Mutating a nanobody against a Marivivens DUF4864 protein

The target is a DUF4864 domain-containing protein from Marivivens.

Target sequence: MKTPIALILSLAALPVAAQDTSAIADIIDEQMQAFEARDIDRAFSFASPSLQRMFGSAEIFGHMVENGYSTVWNNTSVSYLALRQERGQWVQRVMVQDAEGAIVLFDYYMIENGDSWQIDAVTPIDVPAGMA

Starting nanobody, numbered sequentially like the target: QVQLQESGGGLVQAGGSLRLSCAASAADFSSYYMGWYRQAPGKERAAAAAAAPGGSTPAADSVKGRFTISRDNAKNTVYLQMNSLKPEDTAVYYCAAIPLARLGYIYWGQGTQVTVSS

A model of the two together, with the target as the first chain:
Amino acid sequence: MKTPIALILSLAALPVAAQDTSAIADIIDEQMQAFEARDIDRAFSFASPSLQRMFGSAEIFGHMVENGYSTVWNNTSVSYLALRQERGQWVQRVMVQDAEGAIVLFDYYMIENGDSWQIDAVTPIDVPAGMA
Amino acid sequence: QVQLQESGGGLVQAGGSLRLSCAASAADFSSYYMGWYRQAPGKERAAAAAAAPGGSTPAADSVKGRFTISRDNAKNTVYLQMNSLKPEDTAVYYCAAIPLARLGYIYWGQGTQVTVSS
């Protein structure tokens, strides 16, 4: 037994984290595919009611993503990294690569709505030089 | 933090025009997606028009062709030109800033009243 047992005691994570990662990652993955397909109505449908009210329409939402989140708009590869809780909200870290080879990390803030998940906020995280 | 201050509201006859201004106090204005929102009596606040830092300016269907948003990054200012005003445009108009560093957060101005008389 050479691994420290304390690191394995991220103890609430195994059954809940595996389930949440699969369902959460599926929602994010479907939105990424919608952006790739330029199906902006579908991409907008994965946003929480709060985000939907903020933009008011799929057209304005898509305009913001295209102009402010271009790696997401042009995504070609998506990898799902750490899943954590922050103030009771599930946060999925996602690594996104675009068609030009740019790599950006994002934190996707998720809310549960009935039997599904919705995207409530997204925060880009800069990748340190030499790690990309 | 960003602080937003709207001006240019008032009373206008139907068919008239108004120009709203929003002065932003921000260290990096170009890092914000800017918008004009409105709240009519008895309704929820809704987006009317938006302006990316260097991009196009989408608008809600109800105001397309009549309202034009513009931004001056050098002056930290966003404008809303409202033409062919209708009584249905009567609302409190709010300037808003969405930081590109955090989608899902929004800064609001205090609002300016626009009243369109028939």

All structures and binding outcomes here are computed predictions, and none comes from an assay.

Q: How does Tyr33Asn, in the binder's CDR1, rate as a change to predicted binding?

A: Very harmful, most likely. Tyr33 rests against the target's Phe55, His63 and Met64, and hydrogen-bonds to His63 and the Ile60 backbone. With asparagine, the binder cannot be placed reliably, probably because a short polar group cannot cover this largely hydrophobic patch. The starting design remains the running best.

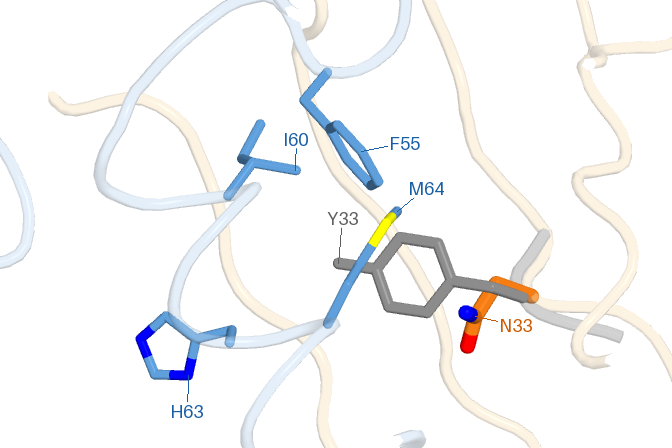
Tyr33Asn beside the target's Phe55, Ile60, His63 and Met64, with the old side chain gray, the new one orange and target residues blue. Throughout, dashed lines are the polar contacts of just the one model drawn; the text counts only contacts that most of the models share.

Q: Is Gly104Asn, in CDR3, predicted to make the binder less effective?

A: Yes, far less effective. Gly104 only grazes the target's Leu51, Met54, Asp120 and Ala121, yet the mutant has no dependable modelled complex. There may be no room for a side chain, or the loop may need a backbone shape that glycine allows. Glycine stays.

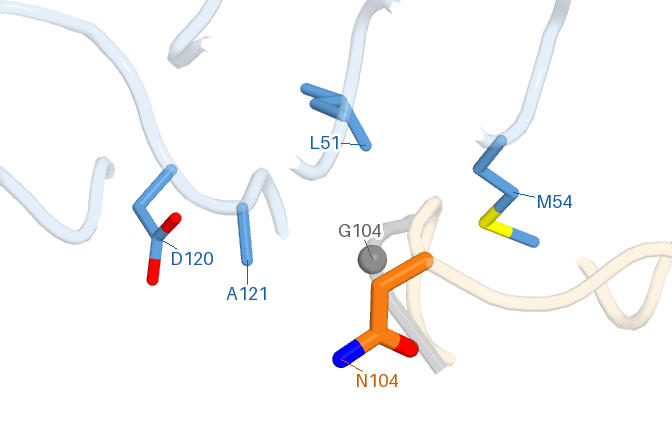
Gly104Asn with the target's Leu51, Met54, Asp120 and Ala121.

Q: How would Leu100Phe, in CDR3, change the modelled interaction?

A: It would weaken it. Leu100 lies against the target's Gly68, and its backbone hydrogen-bonds to Tyr69. Phenylalanine leaves the binder's placement uncertain. Both side chains are hydrophobic, so the rigid ring's size or shape is the likelier problem. Leucine is kept.

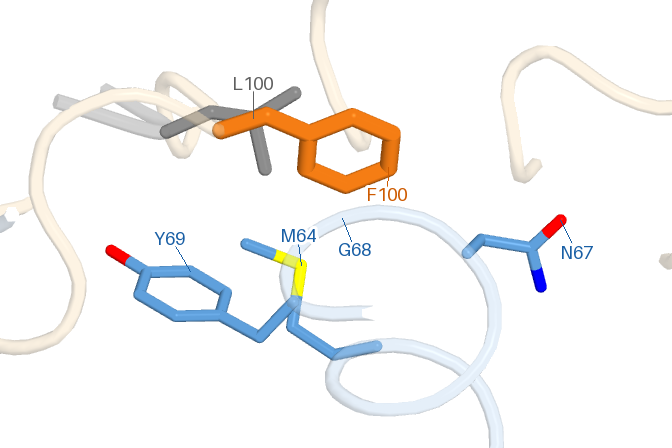
Leu100Phe with the target's Met64, Asn67, Gly68 and Tyr69.

Q: Should Ser56Ala, in CDR2, be considered a predicted gain in binding?

A: No, it is expected to lose binding. Ser56 touches the target's His63 and hydrogen-bonds to it through both side chain and backbone. Alanine lacks the hydroxyl, and no trustworthy binding arrangement emerges, which suggests that this polar link matters. Serine remains.

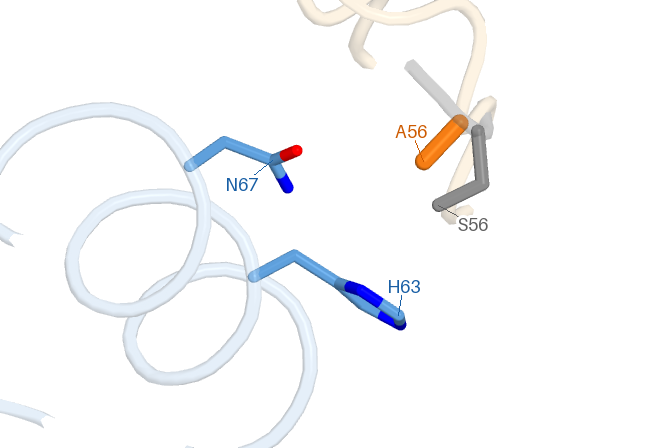
Ser56Ala with the target's His63 and Asn67.

Q: Does Ala101Tyr, in CDR3, improve or worsen predicted binding?

A: It improves it. Ala101 brushes the target's Tyr69, Thr123 and Pro124, and tyrosine likewise only skims Thr123 and Pro124. Nearby, the binder's Leu100 gains contact with Met64 and Tyr69, while its Leu103 leaves Leu51. The benefit may therefore come from how the loop settles. This design becomes the running best.

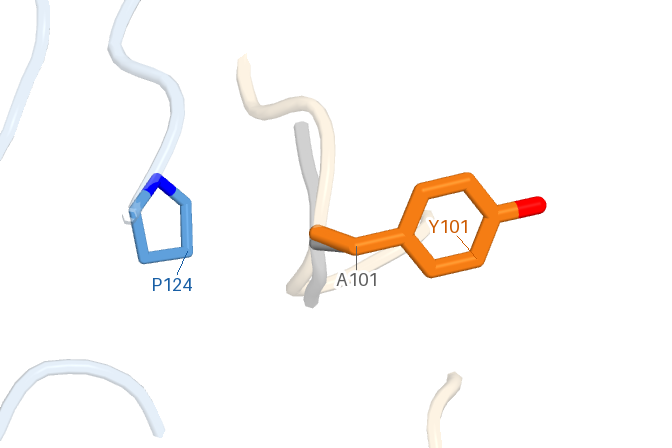
Ala101Tyr with the target's Pro124.

Q: Is Gly104Ser, in CDR3, likely to hurt the interaction?

A: Yes, it is predicted to hurt it badly. Glycine's light touch on the target's Leu51, Met54, Asp120 and Ala121 gives way to a complex that cannot be modelled with confidence. Even a small side chain fares as poorly as asparagine, supporting a need for glycine's size or backbone freedom. The step is discarded.

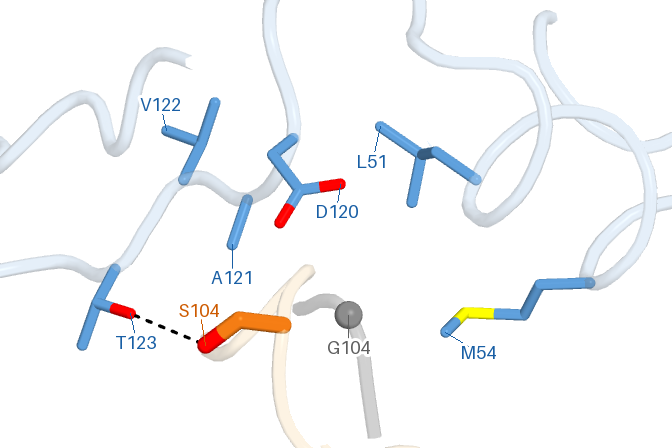
Gly104Ser with the target's Leu51, Met54, Asp120 and Ala121.

Q: How does Tyr105Ala, in CDR3, rate for predicted binding?

A: Beneficial, most likely. Both residues make only glancing contact with the target's Met54, so the ring seems dispensable. Elsewhere, the binder's Ser56 loses its packing against His63 and a hydrogen bond to Asn67. These contacts do not explain the gain. Ala105 joins Tyr101 in the running best.

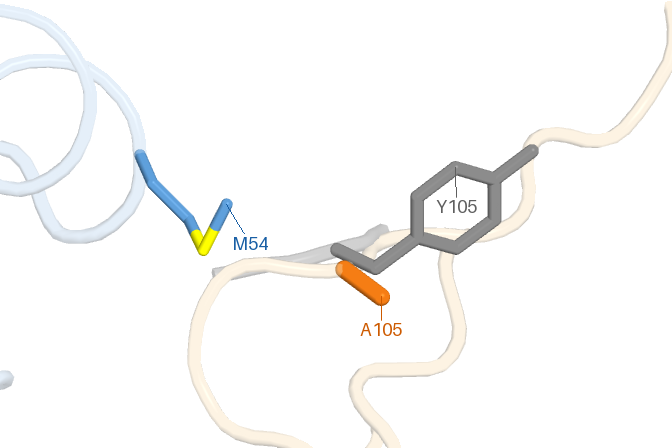
Tyr105Ala with the target's Met54.

Q: Is Ala52Gly, in CDR2, expected to make the binder less effective?

A: No, about equally effective. Ala52 leans on the target's Asn67, whereas glycine makes no lasting contact, and the binder's Tyr33 loses its hydrogen bond to the Ile60 backbone. Neither contact seems essential here. The running best keeps alanine.

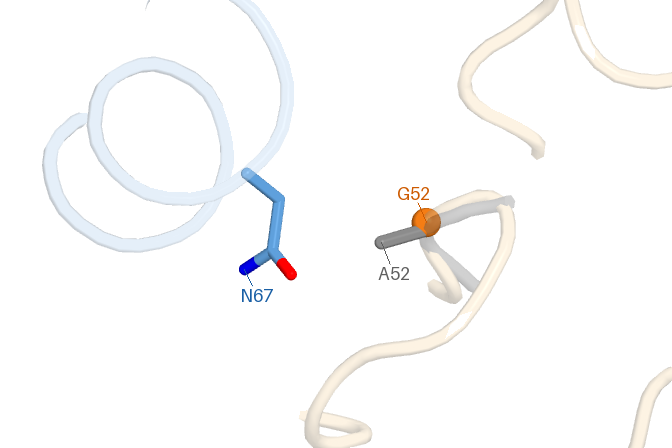
Ala52Gly with the target's Asn67.

Q: How would Arg102Tyr, in CDR3, change the predicted interaction?

A: It would probably change little. Arg102 skims the target's Tyr69, Val122, Thr123 and Pro124, while tyrosine settles against Ala121 and Thr123. Trading a positive charge for closer packing brings no clear gain, so this position appears tolerant. Arginine stays.

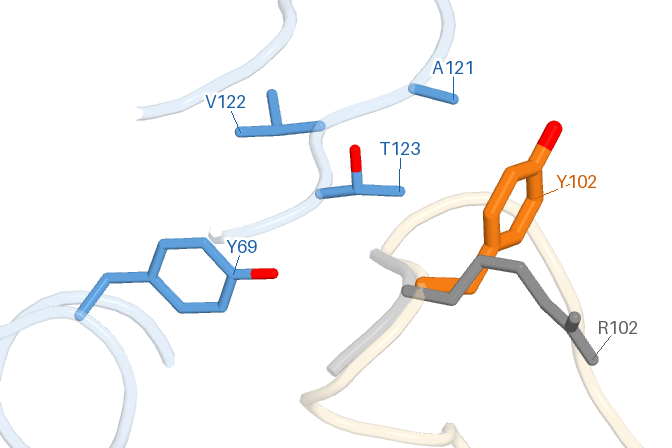
Arg102Tyr with the target's Tyr69, Ala121, Val122 and Thr123.

Q: Should Tyr33Gln, in CDR1, count as a predicted gain in binding?

A: No, it is computed to lose a great deal. Glutamine retains contact with the target's Met64, but gives up tyrosine's packing against Phe55 and His63 and its hydrogen bond to the Ile60 backbone. Though longer than asparagine, it apparently cannot replace the ring's broad surface either. Tyrosine is retained.

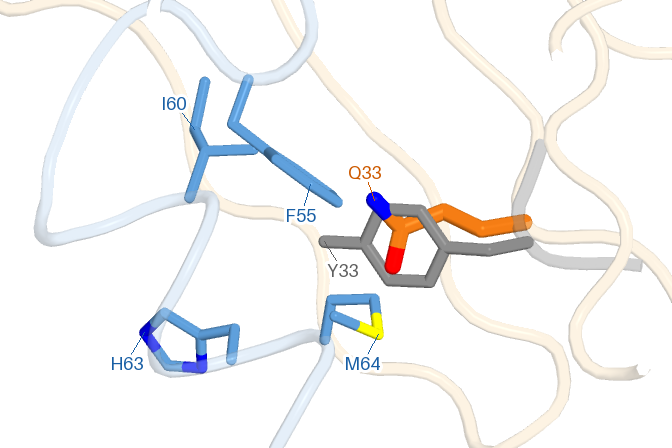
Tyr33Gln with the target's Phe55, Ile60, His63 and Met64.

Q: Does Tyr101Leu, in CDR3, improve or worsen modelled binding?

A: It worsens it. Tyrosine lightly touches the target's Tyr69, Thr123 and Pro124 in the running best, and leucine grazes just Thr123 and Pro124. The backbone of the binder's Leu103 also loses its hydrogen bond to Tyr69. Tyrosine outperforms both alanine and leucine, perhaps because its ring helps seat the loop, and it stays.

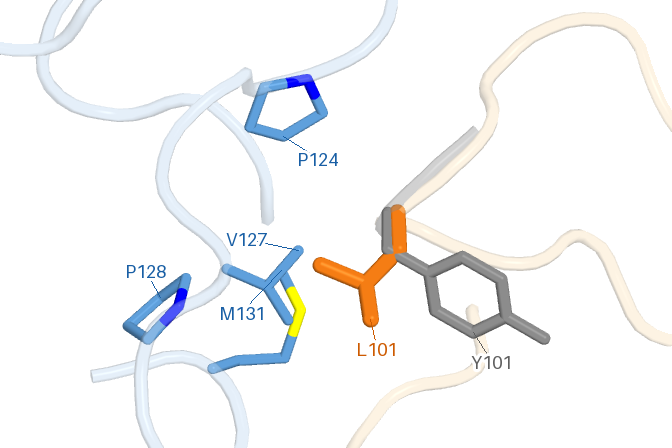
Tyr101Leu with the target's Pro124, Val127, Pro128 and Met131.

Q: Is Pro58Ala, in CDR2, likely to hurt the interaction?

A: No, it is predicted to help greatly. Proline sits against the target's Ile60 and His63, and alanine keeps only the His63 contact. The backbone of the binder's Thr57 now hydrogen-bonds to His63, although that of Leu103 loses its bond to Tyr69. Removing proline's constraint plausibly lets CDR2 fit the histidine better. Ala58 is carried into the running best.

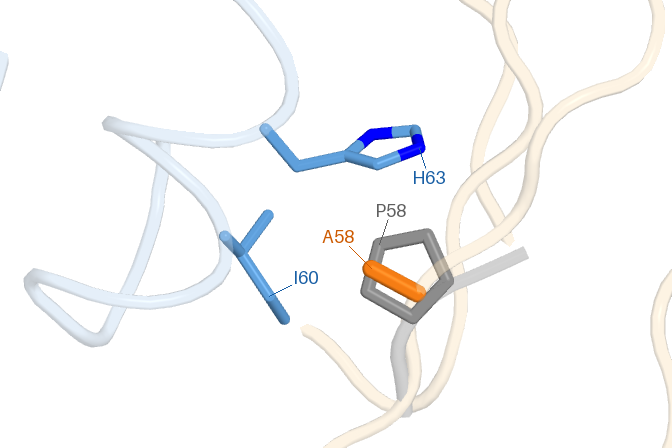
Pro58Ala with the target's Ile60 and His63.

Q: How does Tyr33Trp, in CDR1, rate for predicted binding?

A: Harmful, most likely. Tryptophan preserves the packing against the target's Phe55, His63 and Met64 and the hydrogen bond to His63, but presses on Ile60 instead of bonding to its backbone. The binder's Leu100 loses contact with Met64 and Tyr69, while Leu103 regains its backbone bond to Tyr69. An aromatic ring seems to suit the patch, but this larger one may unsettle CDR3. Tyr33 stays.

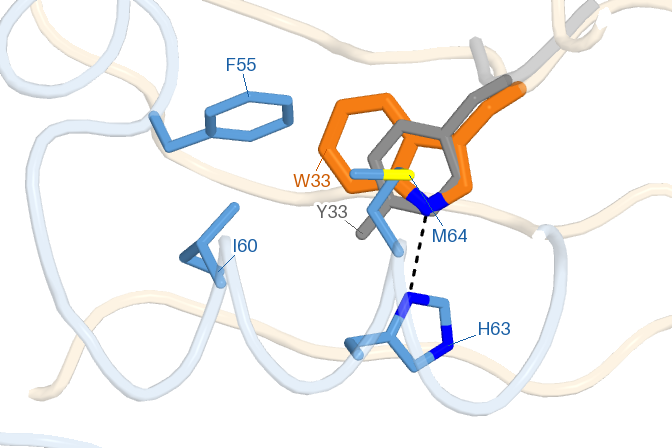
Tyr33Trp with the target's Phe55, Ile60, His63 and Met64.

Q: Is Ile106Phe, in CDR3, predicted to make the binder less effective?

A: Yes, less effective. Isoleucine rests on the target's Met54, and phenylalanine reaches Phe55 as well. The binder's Tyr33, Ala47 and Ala50 gain packing against Ile60. However, Tyr33 loses Phe55, the binder's Ile98 loses Met54, and its Ser56 loses the backbone bond to His63. The extra bulk seems to shift the binder into a poorer fit. Isoleucine is kept.

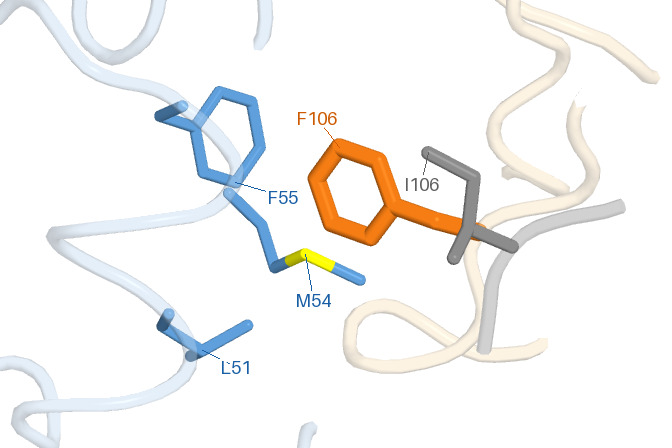
Ile106Phe with the target's Leu51, Met54 and Phe55.

Q: How would Leu100Val, in CDR3, change the computed interaction?

A: It would weaken it sharply. Valine keeps the backbone hydrogen bond to the target's Tyr69 but loses leucine's packing against Met64, Gly68 and Tyr69. The binder's Tyr33 also leaves Phe55 and its Ser56 loses the backbone bond to His63, though Leu103 recovers its bond to Tyr69. Valine is probably too short, as phenylalanine may be too bulky. Leucine remains.

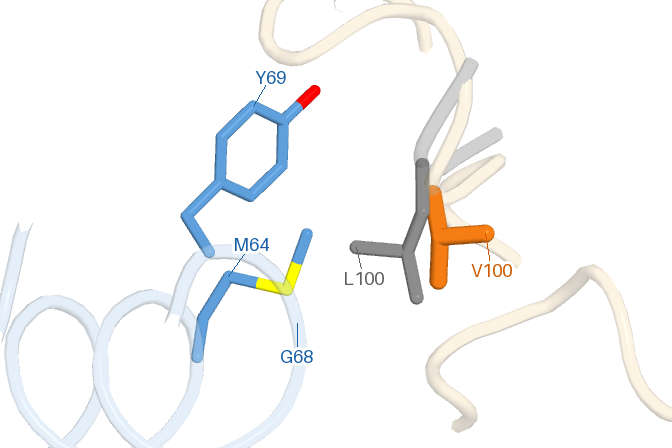
Leu100Val with the target's Met64, Gly68 and Tyr69.

Q: Should Tyr33Ser, in CDR1, be considered a predicted gain in binding?

A: No, a large loss is expected. Of tyrosine's target partners, Phe55, Ile60, His63 and Met64, serine reaches only Met64. The binder's Ile98 loses Phe55 and its Leu100 loses packing against Tyr69, while Leu103 regains its backbone bond to Tyr69. A hydroxyl without the ring appears insufficient. The running best is unchanged.

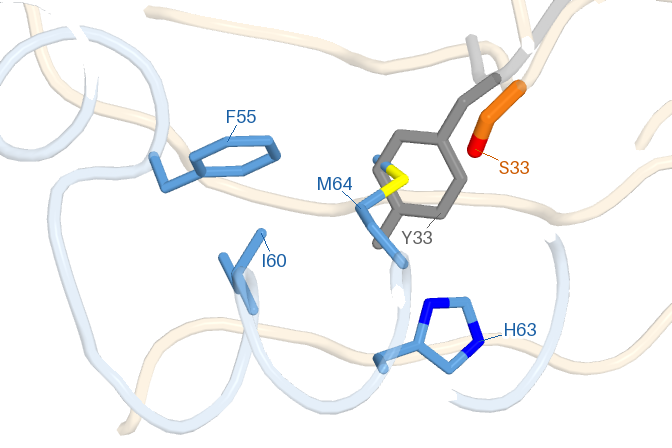
Tyr33Ser with the target's Phe55, Ile60, His63 and Met64.

The best design overall carries Pro58Ala, Ala101Tyr and Tyr105Ala. It is predicted to bind far better than the starting nanobody, and its interface is modelled with confidence.

Final sequence: QVQLQESGGGLVQAGGSLRLSCAASAADFSSYYMGWYRQAPGKERAAAAAAAPGGSTAAADSVKGRFTISRDNAKNTVYLQMNSLKPEDTAVYYCAAIPLYRLGAIYWGQGTQVTVSS

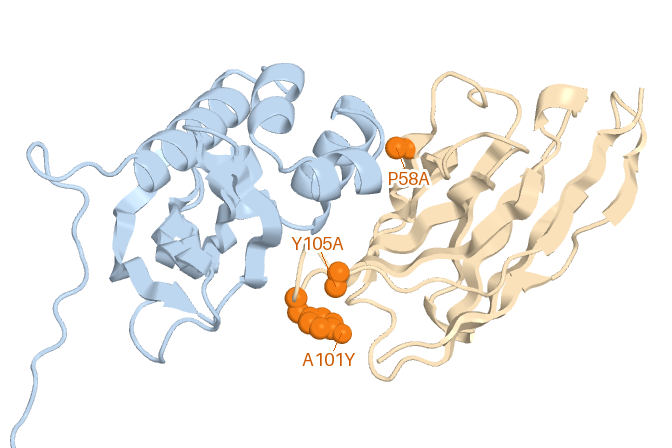
The final complex, with the target pale blue, the binder pale orange and the side chains that differ from the start as orange spheres.

For this target, the predictions favor close-fitting cover of the helical surface around Met54, Phe55, His63 and Met64 and the adjoining Tyr69. On the binder, that means tyrosine at 33 for both packing and hydrogen bonding, leucine at 100 and isoleucine at 106. They also favor a CDR2 that can hydrogen-bond to the target's His63, with serine at 56 and alanine at 58. In CDR3, they prefer glycine at 104, tyrosine at 101 and alanine at 105, while the changes tried at 52 and 102 matter little.

Other modelled contacts go untested. The binder's Tyr37 and Ile98 meet the target's Met54, its Lys64 forms a salt bridge with Glu59, and its Leu103 lies against Phe55, Met64, Tyr69 and Val122, pairing backbones with Val122.

The predictions argue against smaller polar residues at binder position 33, side chains at 104, proline at 58, shortening Leu100 and removing the Ser56 hydroxyl. They also discourage added bulk at 33, 100 and 106, even where it creates new contacts.